# Swapping residues in a nanobody against a Lactobacillales protein

The target is a hypothetical protein from Lactobacillales.

Target sequence: MFVIKKDLMKLGFSSWQAMMLVKQAKAKLASQGLTWYESKGLGRVPLETVEEILGVKIDEADLMGEEVVEHA

Starting nanobody, numbered sequentially along the chain: EVQLVESGGGVVQPGGSLRLSCAASGFTFSDYDMYWYRQAAGIERELIASILYTNAKLYVDSVKGRFTISRDNSENTMYLQMNSLRAEDTGLYYCAKERGRSVGYPFGLPENMGVWGQGTLVTVSS

Every structure and binding outcome described here is computed rather than measured.

## Around target L11, G12 and F13

Binder Y53, in CDR2, rests against target G12, while G104, in CDR3, grazes target Q17. True or false: the Y53W/G104K variant and the starting design are predicted to bind about equally?

Result: True, about equally, so the starting design stays. W53 still rests on G12 and adds a hydrogen bond to its backbone, while K104 finds no lasting partner. An extra hydrogen bond does not guarantee a better design.

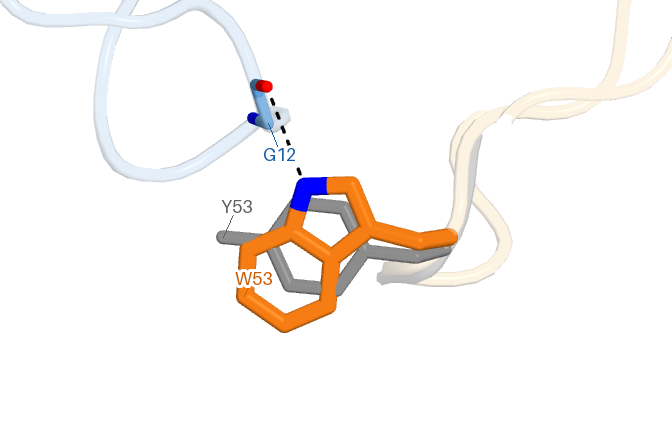
Y53W beside target G12, with the old side chain in gray, the new one in orange and the target in blue. Throughout, dashed lines are the polar contacts of just the one model drawn; some don't hold up in repeat predictions, and the text doesn't count them.

Binder T54 lies against target L11 and hydrogen-bonds to its backbone. Can the T54S variant out-bind the starting design?

Result: No, it is predicted to fall short, and it cannot be placed reliably on the target. Serine keeps the hydroxyl but lacks threonine's methyl group, which probably supplies packing and helps aim the hydrogen bond.

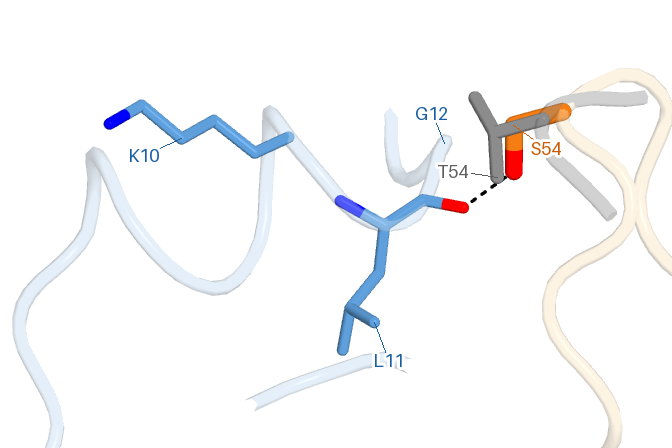
T54S beside target K10, L11 and G12.

Binder L58 touches target V56 and I58, and binder F107 sits against target F13, L54 and V56. If you tried L58Y/F107W, what would you anticipate for binding?

Result: A large predicted decline, with no convincing bound arrangement. The bigger side chains may overcrowd this hydrophobic patch, though either swap could be responsible.

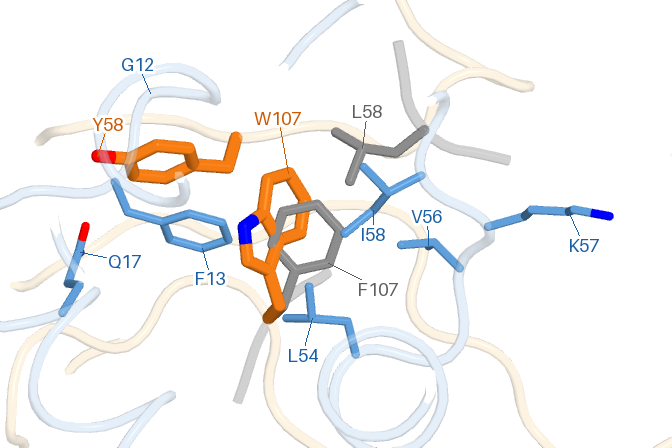
L58Y/F107W among target residues including F13, L54, V56 and I58.

## The target's acidic stretch and nearby loops

Binder K57 makes backbone hydrogen bonds with target D59 and D62 and a salt bridge with D62. Binder S102 has no regular partner. Would you rate K57R/S102D as positive, negative or null for predicted affinity?

Result: Positive, most likely, and this variant becomes the best design so far. R57 keeps the lysine's interactions, and also lies against D59 and forms a salt bridge with it. Binder D102 hydrogen-bonds to target S14, and binder K64 gains a salt bridge with target E60. Arginine's broad charged tip plausibly suits the neighboring aspartates, but this variant alone cannot divide the credit.

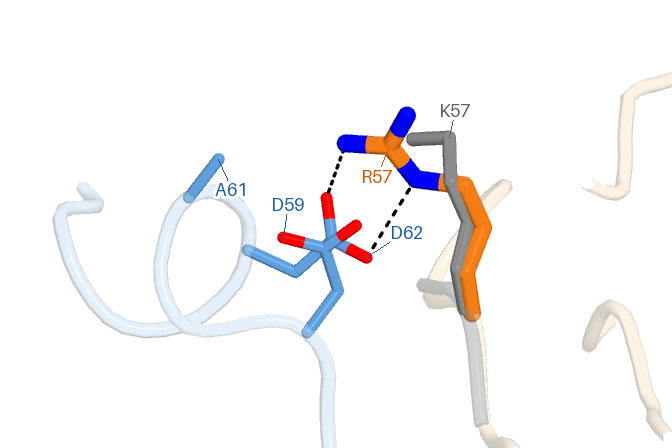
K57R beside target D59, A61 and D62.

Binder N55 only brushes target D62. Binder Y59 pairs its backbone with that of target K57 and leans on target D59. If N55V/Y59F were the only difference from the best design so far, would binding remain the same?

Result: No, it is predicted to decrease, and neither swap is kept. V55 still brushes D62. F59 retains the backbone pairing but loses contact with D59, and binder D102 loses its bond to target S14. Removing polar groups beside an acidic surface may be the cost, though the swaps are not tested separately.

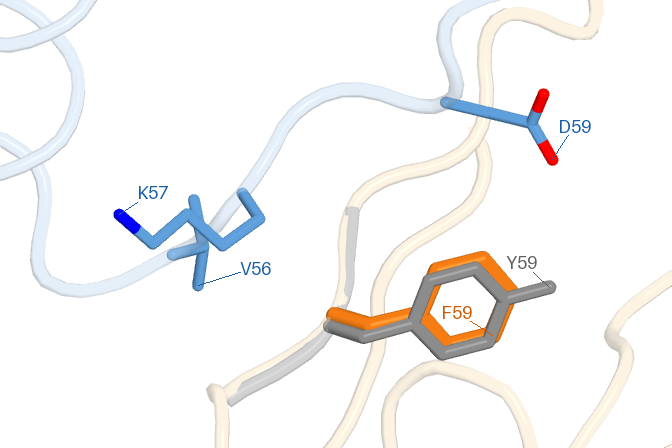
Y59F beside target V56, K57 and D59.

Binder R57 forms salt bridges with target D59 and D62, and R57K restores lysine while leaving binder D102 in place. True or false: this variant and the best design so far are predicted to bind about equally?

Result: False; the variant is predicted to bind worse, so arginine stays. Lysine keeps the backbone bonds and the bridge to D62 but gives up the packing and bridge with D59. This isolates a benefit of arginine, probably its ability to engage both aspartates.

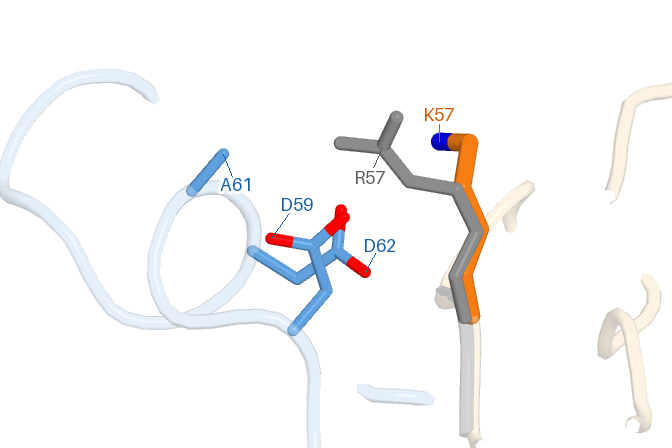
R57K beside target D59, A61 and D62.

While binder R57 engages those aspartates, binder R101 hydrogen-bonds to the backbone of target G12. Can the R57K/R101G variant out-bind the best design so far?

Result: No, it falls far short in the prediction, and its position on the target is uncertain. R57K alone costs less, so R101G probably adds to the damage. Glycine removes the side chain that reaches G12 and may also loosen CDR3.

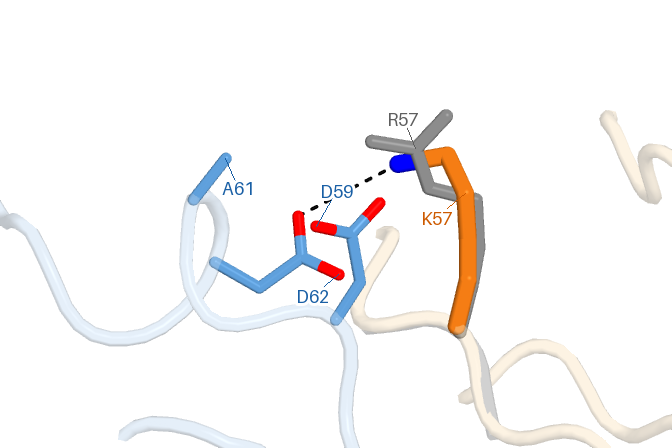
The R57K swap of this pair, with target D59, A61 and D62.

## The aromatic residues of CDR3

Binder F107 covers target F13, L54 and V56. If you tried F107L, what outcome would you expect for binding?

Result: A predicted decline, so the swap is dropped. L107 reaches F13 and L54 but no longer V56, and a new contact between binder Y105 and target L21 does not make up the difference. Leucine is hydrophobic too, but seems too small to span the patch as a ring does.

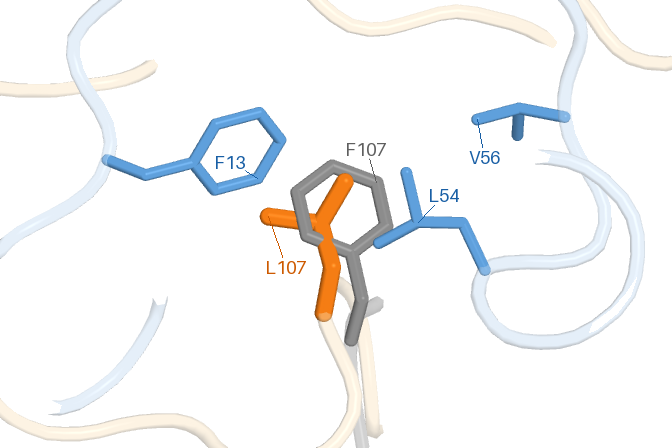
F107L beside target F13, L54 and V56.

In the best design so far, binder Y105 lies against target W16, M20 and Q24 and hydrogen-bonds to Q24. Is Y105R positive, negative or null for predicted affinity?

Result: Positive, most likely, and the swap is carried forward. Yet R105 only skims target W16 and Q17, and the hydrogen bonds from binder D102 to target S14 and from the binder G104 backbone to target Q17 disappear. The contacts do not explain this gain.

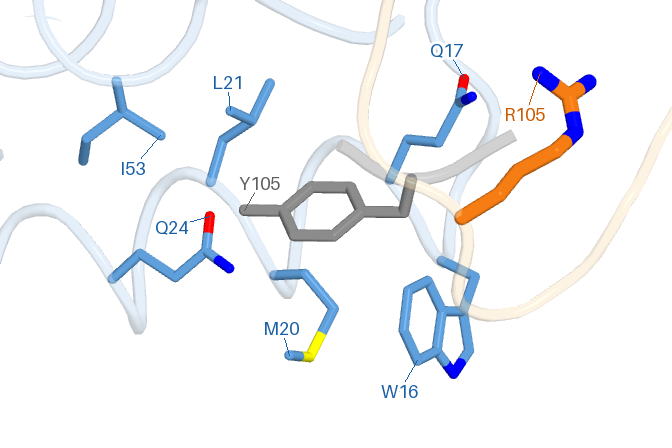
Y105R among target residues including W16, Q17, M20 and Q24.

## CDR2 against the target's backbone

Binder T54 touches target L11 and bonds to its backbone, while binder Y59 pairs backbones with target K57. If T54P/Y59F were the only difference from the best design so far, would binding stay the same?

Result: No, it is predicted to drop sharply, and no dependable complex emerges. Proline removes the hydroxyl and constrains the loop, a likely problem where even serine fares poorly. Y59F also appears in an earlier losing pair, however, and may share the blame.

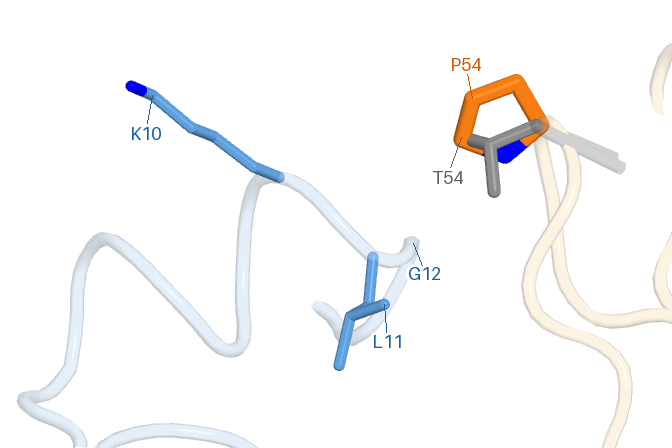
T54P near target K10, L11 and G12, with the variant laid onto the earlier design's pose.

Binder L52 nestles against target G12 and F13. True or false: the L52S variant and the best design so far are predicted to bind about equally?

Result: False; the variant is predicted to bind far worse and has no trustworthy placement, so leucine stays. Small, polar serine probably cannot replace the nonpolar surface that leucine offers this target loop.

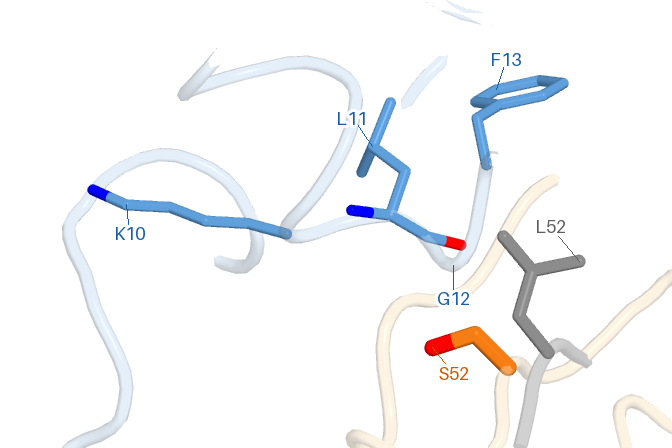
L52S beside target K10, L11, G12 and F13.

## CDR3 near target W16 and CDR2 near target D62

Binder G104 now makes only glancing contact with target W16. Can the G104N variant out-bind the best design so far?

Result: Yes, by prediction it can, and it takes over as the best design so far. N104 settles against W16. Its short, flat amide plausibly gives the tryptophan ring a contact surface that glycine lacks.

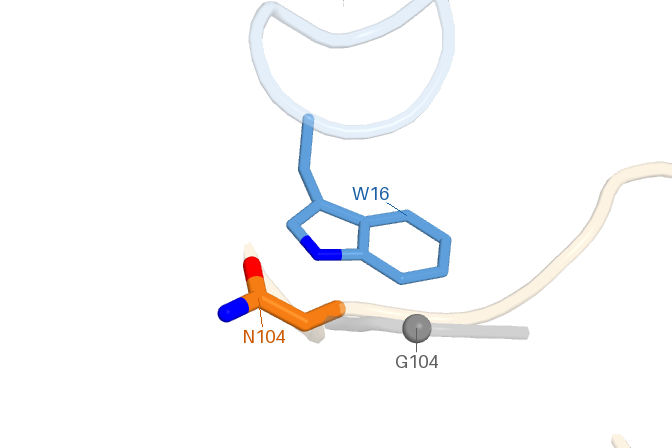
G104N beside target W16, with the old binder laid onto the new pose.

Binder R105 now hydrogen-bonds through its backbone to target Q17, and binder F107 touches target F13 and L54. If you tried R105Y/F107Y, what would you anticipate for binding?

Result: A predicted improvement, and both swaps are kept. Y105 holds the same backbone bond, and Y107 reaches target V56 as well as F13 and L54. Binder V103 gains a backbone hydrogen bond to target S14 and contact with Q17. Meanwhile, binder D61 stops packing against target K57, and binder R101 loses its bond to target G12. Fuller coverage of the hydrophobic patch and a resettled CDR3 may explain the gain, but neither swap can be credited alone.

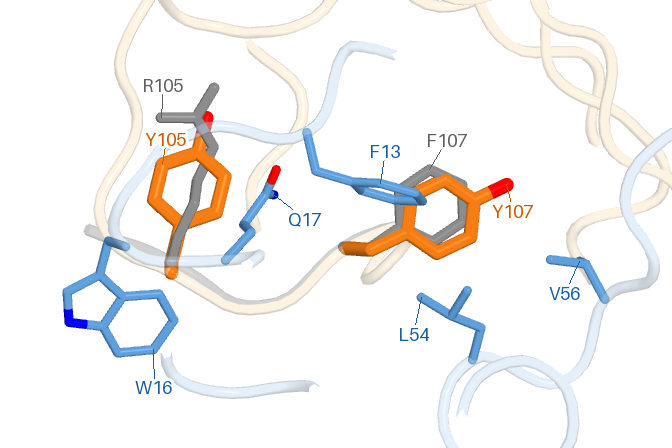
R105Y/F107Y with target F13, W16, Q17, L54 and V56.

Binder R57 still holds target D59 and D62 through salt bridges and backbone hydrogen bonds. How would you rate R57Y for predicted affinity: positive, negative or null?

Result: Most likely negative, and strongly so, with no clear docking position. Tyrosine is uncharged and cannot form those salt bridges. Together with the milder loss for lysine, this suggests that the site favors a positive charge, preferably arginine's.

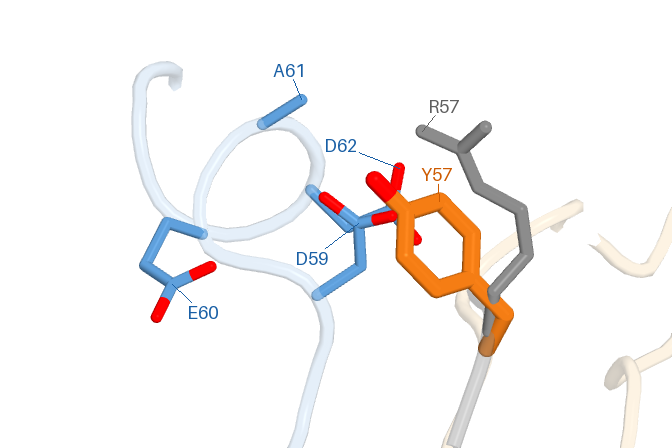
R57Y near target D59, E60, A61 and D62, with the variant laid onto the earlier design's pose.

Binder A56 tucks against target L11. If A56H were the only difference from the best design so far, would binding remain the same?

Result: No, it is expected to decrease greatly, so alanine stays. H56 touches target D62 as well as L11, but other contacts shift. Binder L52 trades target F13 for L11, binder D61 exchanges its salt bridge with target K57 for simple packing, and binder K64 loses its bridge to target E60. The bulkier ring may push the binder out of alignment.

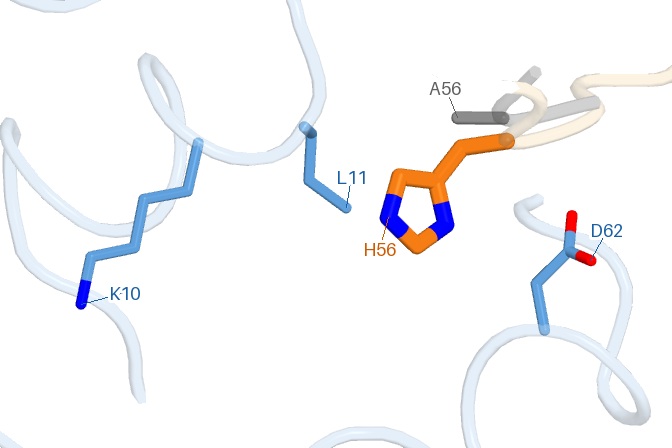
A56H beside target K10, L11 and D62.

Binder N104 rests on target W16. True or false: the N104L variant and the best design so far are predicted to bind about equally?

Result: False; the variant is predicted to bind far worse and is set aside. L104 makes no lasting target contact. Binder L52 picks up target L11 and binder A56 picks up target D62, but the salt bridges from binder D61 and K64 vanish, as does the bond from binder V103 to target S14. Leucine is close to asparagine in size, so the polar amide may matter for the loop's shape.

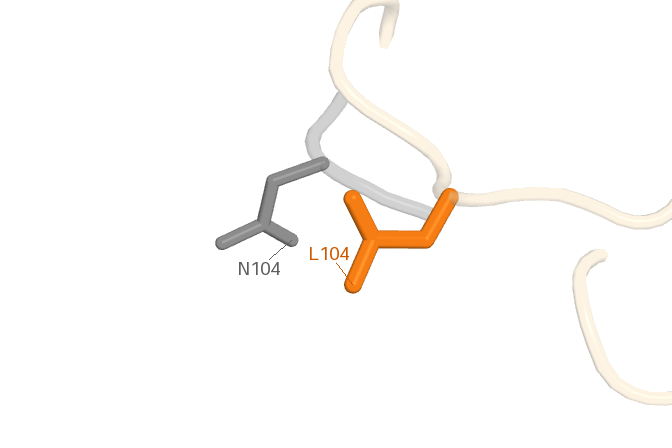
N104L with the old binder laid onto the new pose and no target residue close enough to be drawn.

## The whole interface

The best design overall comes from the R105Y/F107Y variant. It differs from the start by K57R/S102D/G104N/F107Y, with position 105 back at tyrosine. It is predicted to bind far better than the start, and its interface is modelled with confidence.

Final sequence: EVQLVESGGGVVQPGGSLRLSCAASGFTFSDYDMYWYRQAAGIERELIASILYTNARLYVDSVKGRFTISRDNSENTMYLQMNSLRAEDTGLYYCAKERGRDVNYPYGLPENMGVWGQGTLVTVSS

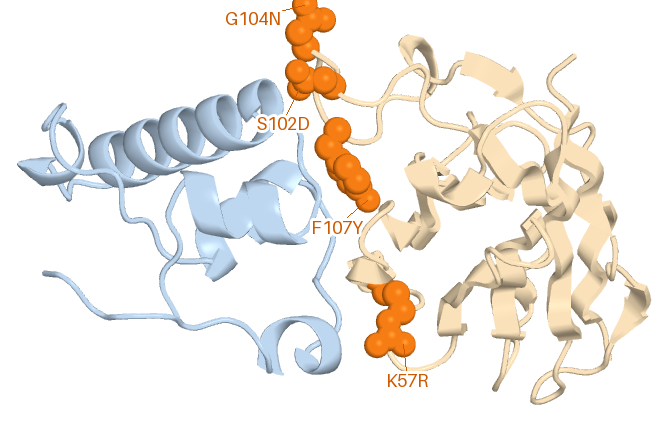
The final complex, with the target pale blue, the binder pale orange and the side chains that differ from the start as orange spheres.

What does this target want from a binder? In CDR2, the predictions favor a close fit to target L11, G12 and F13, provided by hydrophobic L52, threonine at 54 and a small residue at 56. They favor arginine at 57 facing target D59 and D62, supported by backbone pairing from binder positions 57 and 59 and by salt bridges from framework D61 and K64.

The target's hydrophobic patch of F13, L54, V56 and I58 appears well served by binder L58 and a phenylalanine-sized ring at 107, which is tyrosine in the best design. Asparagine is favored at 104, against target W16. Position 105 seems more tolerant, since its final contact runs through the backbone.

The predictions argue against serine at binder 52 or 54, histidine's bulk at 56, lysine or tyrosine at 57, and leucine at 104 or 107. Paired swaps also caution against proline at 54, phenylalanine at 59, glycine at 101, and enlarging 58 and 107 together.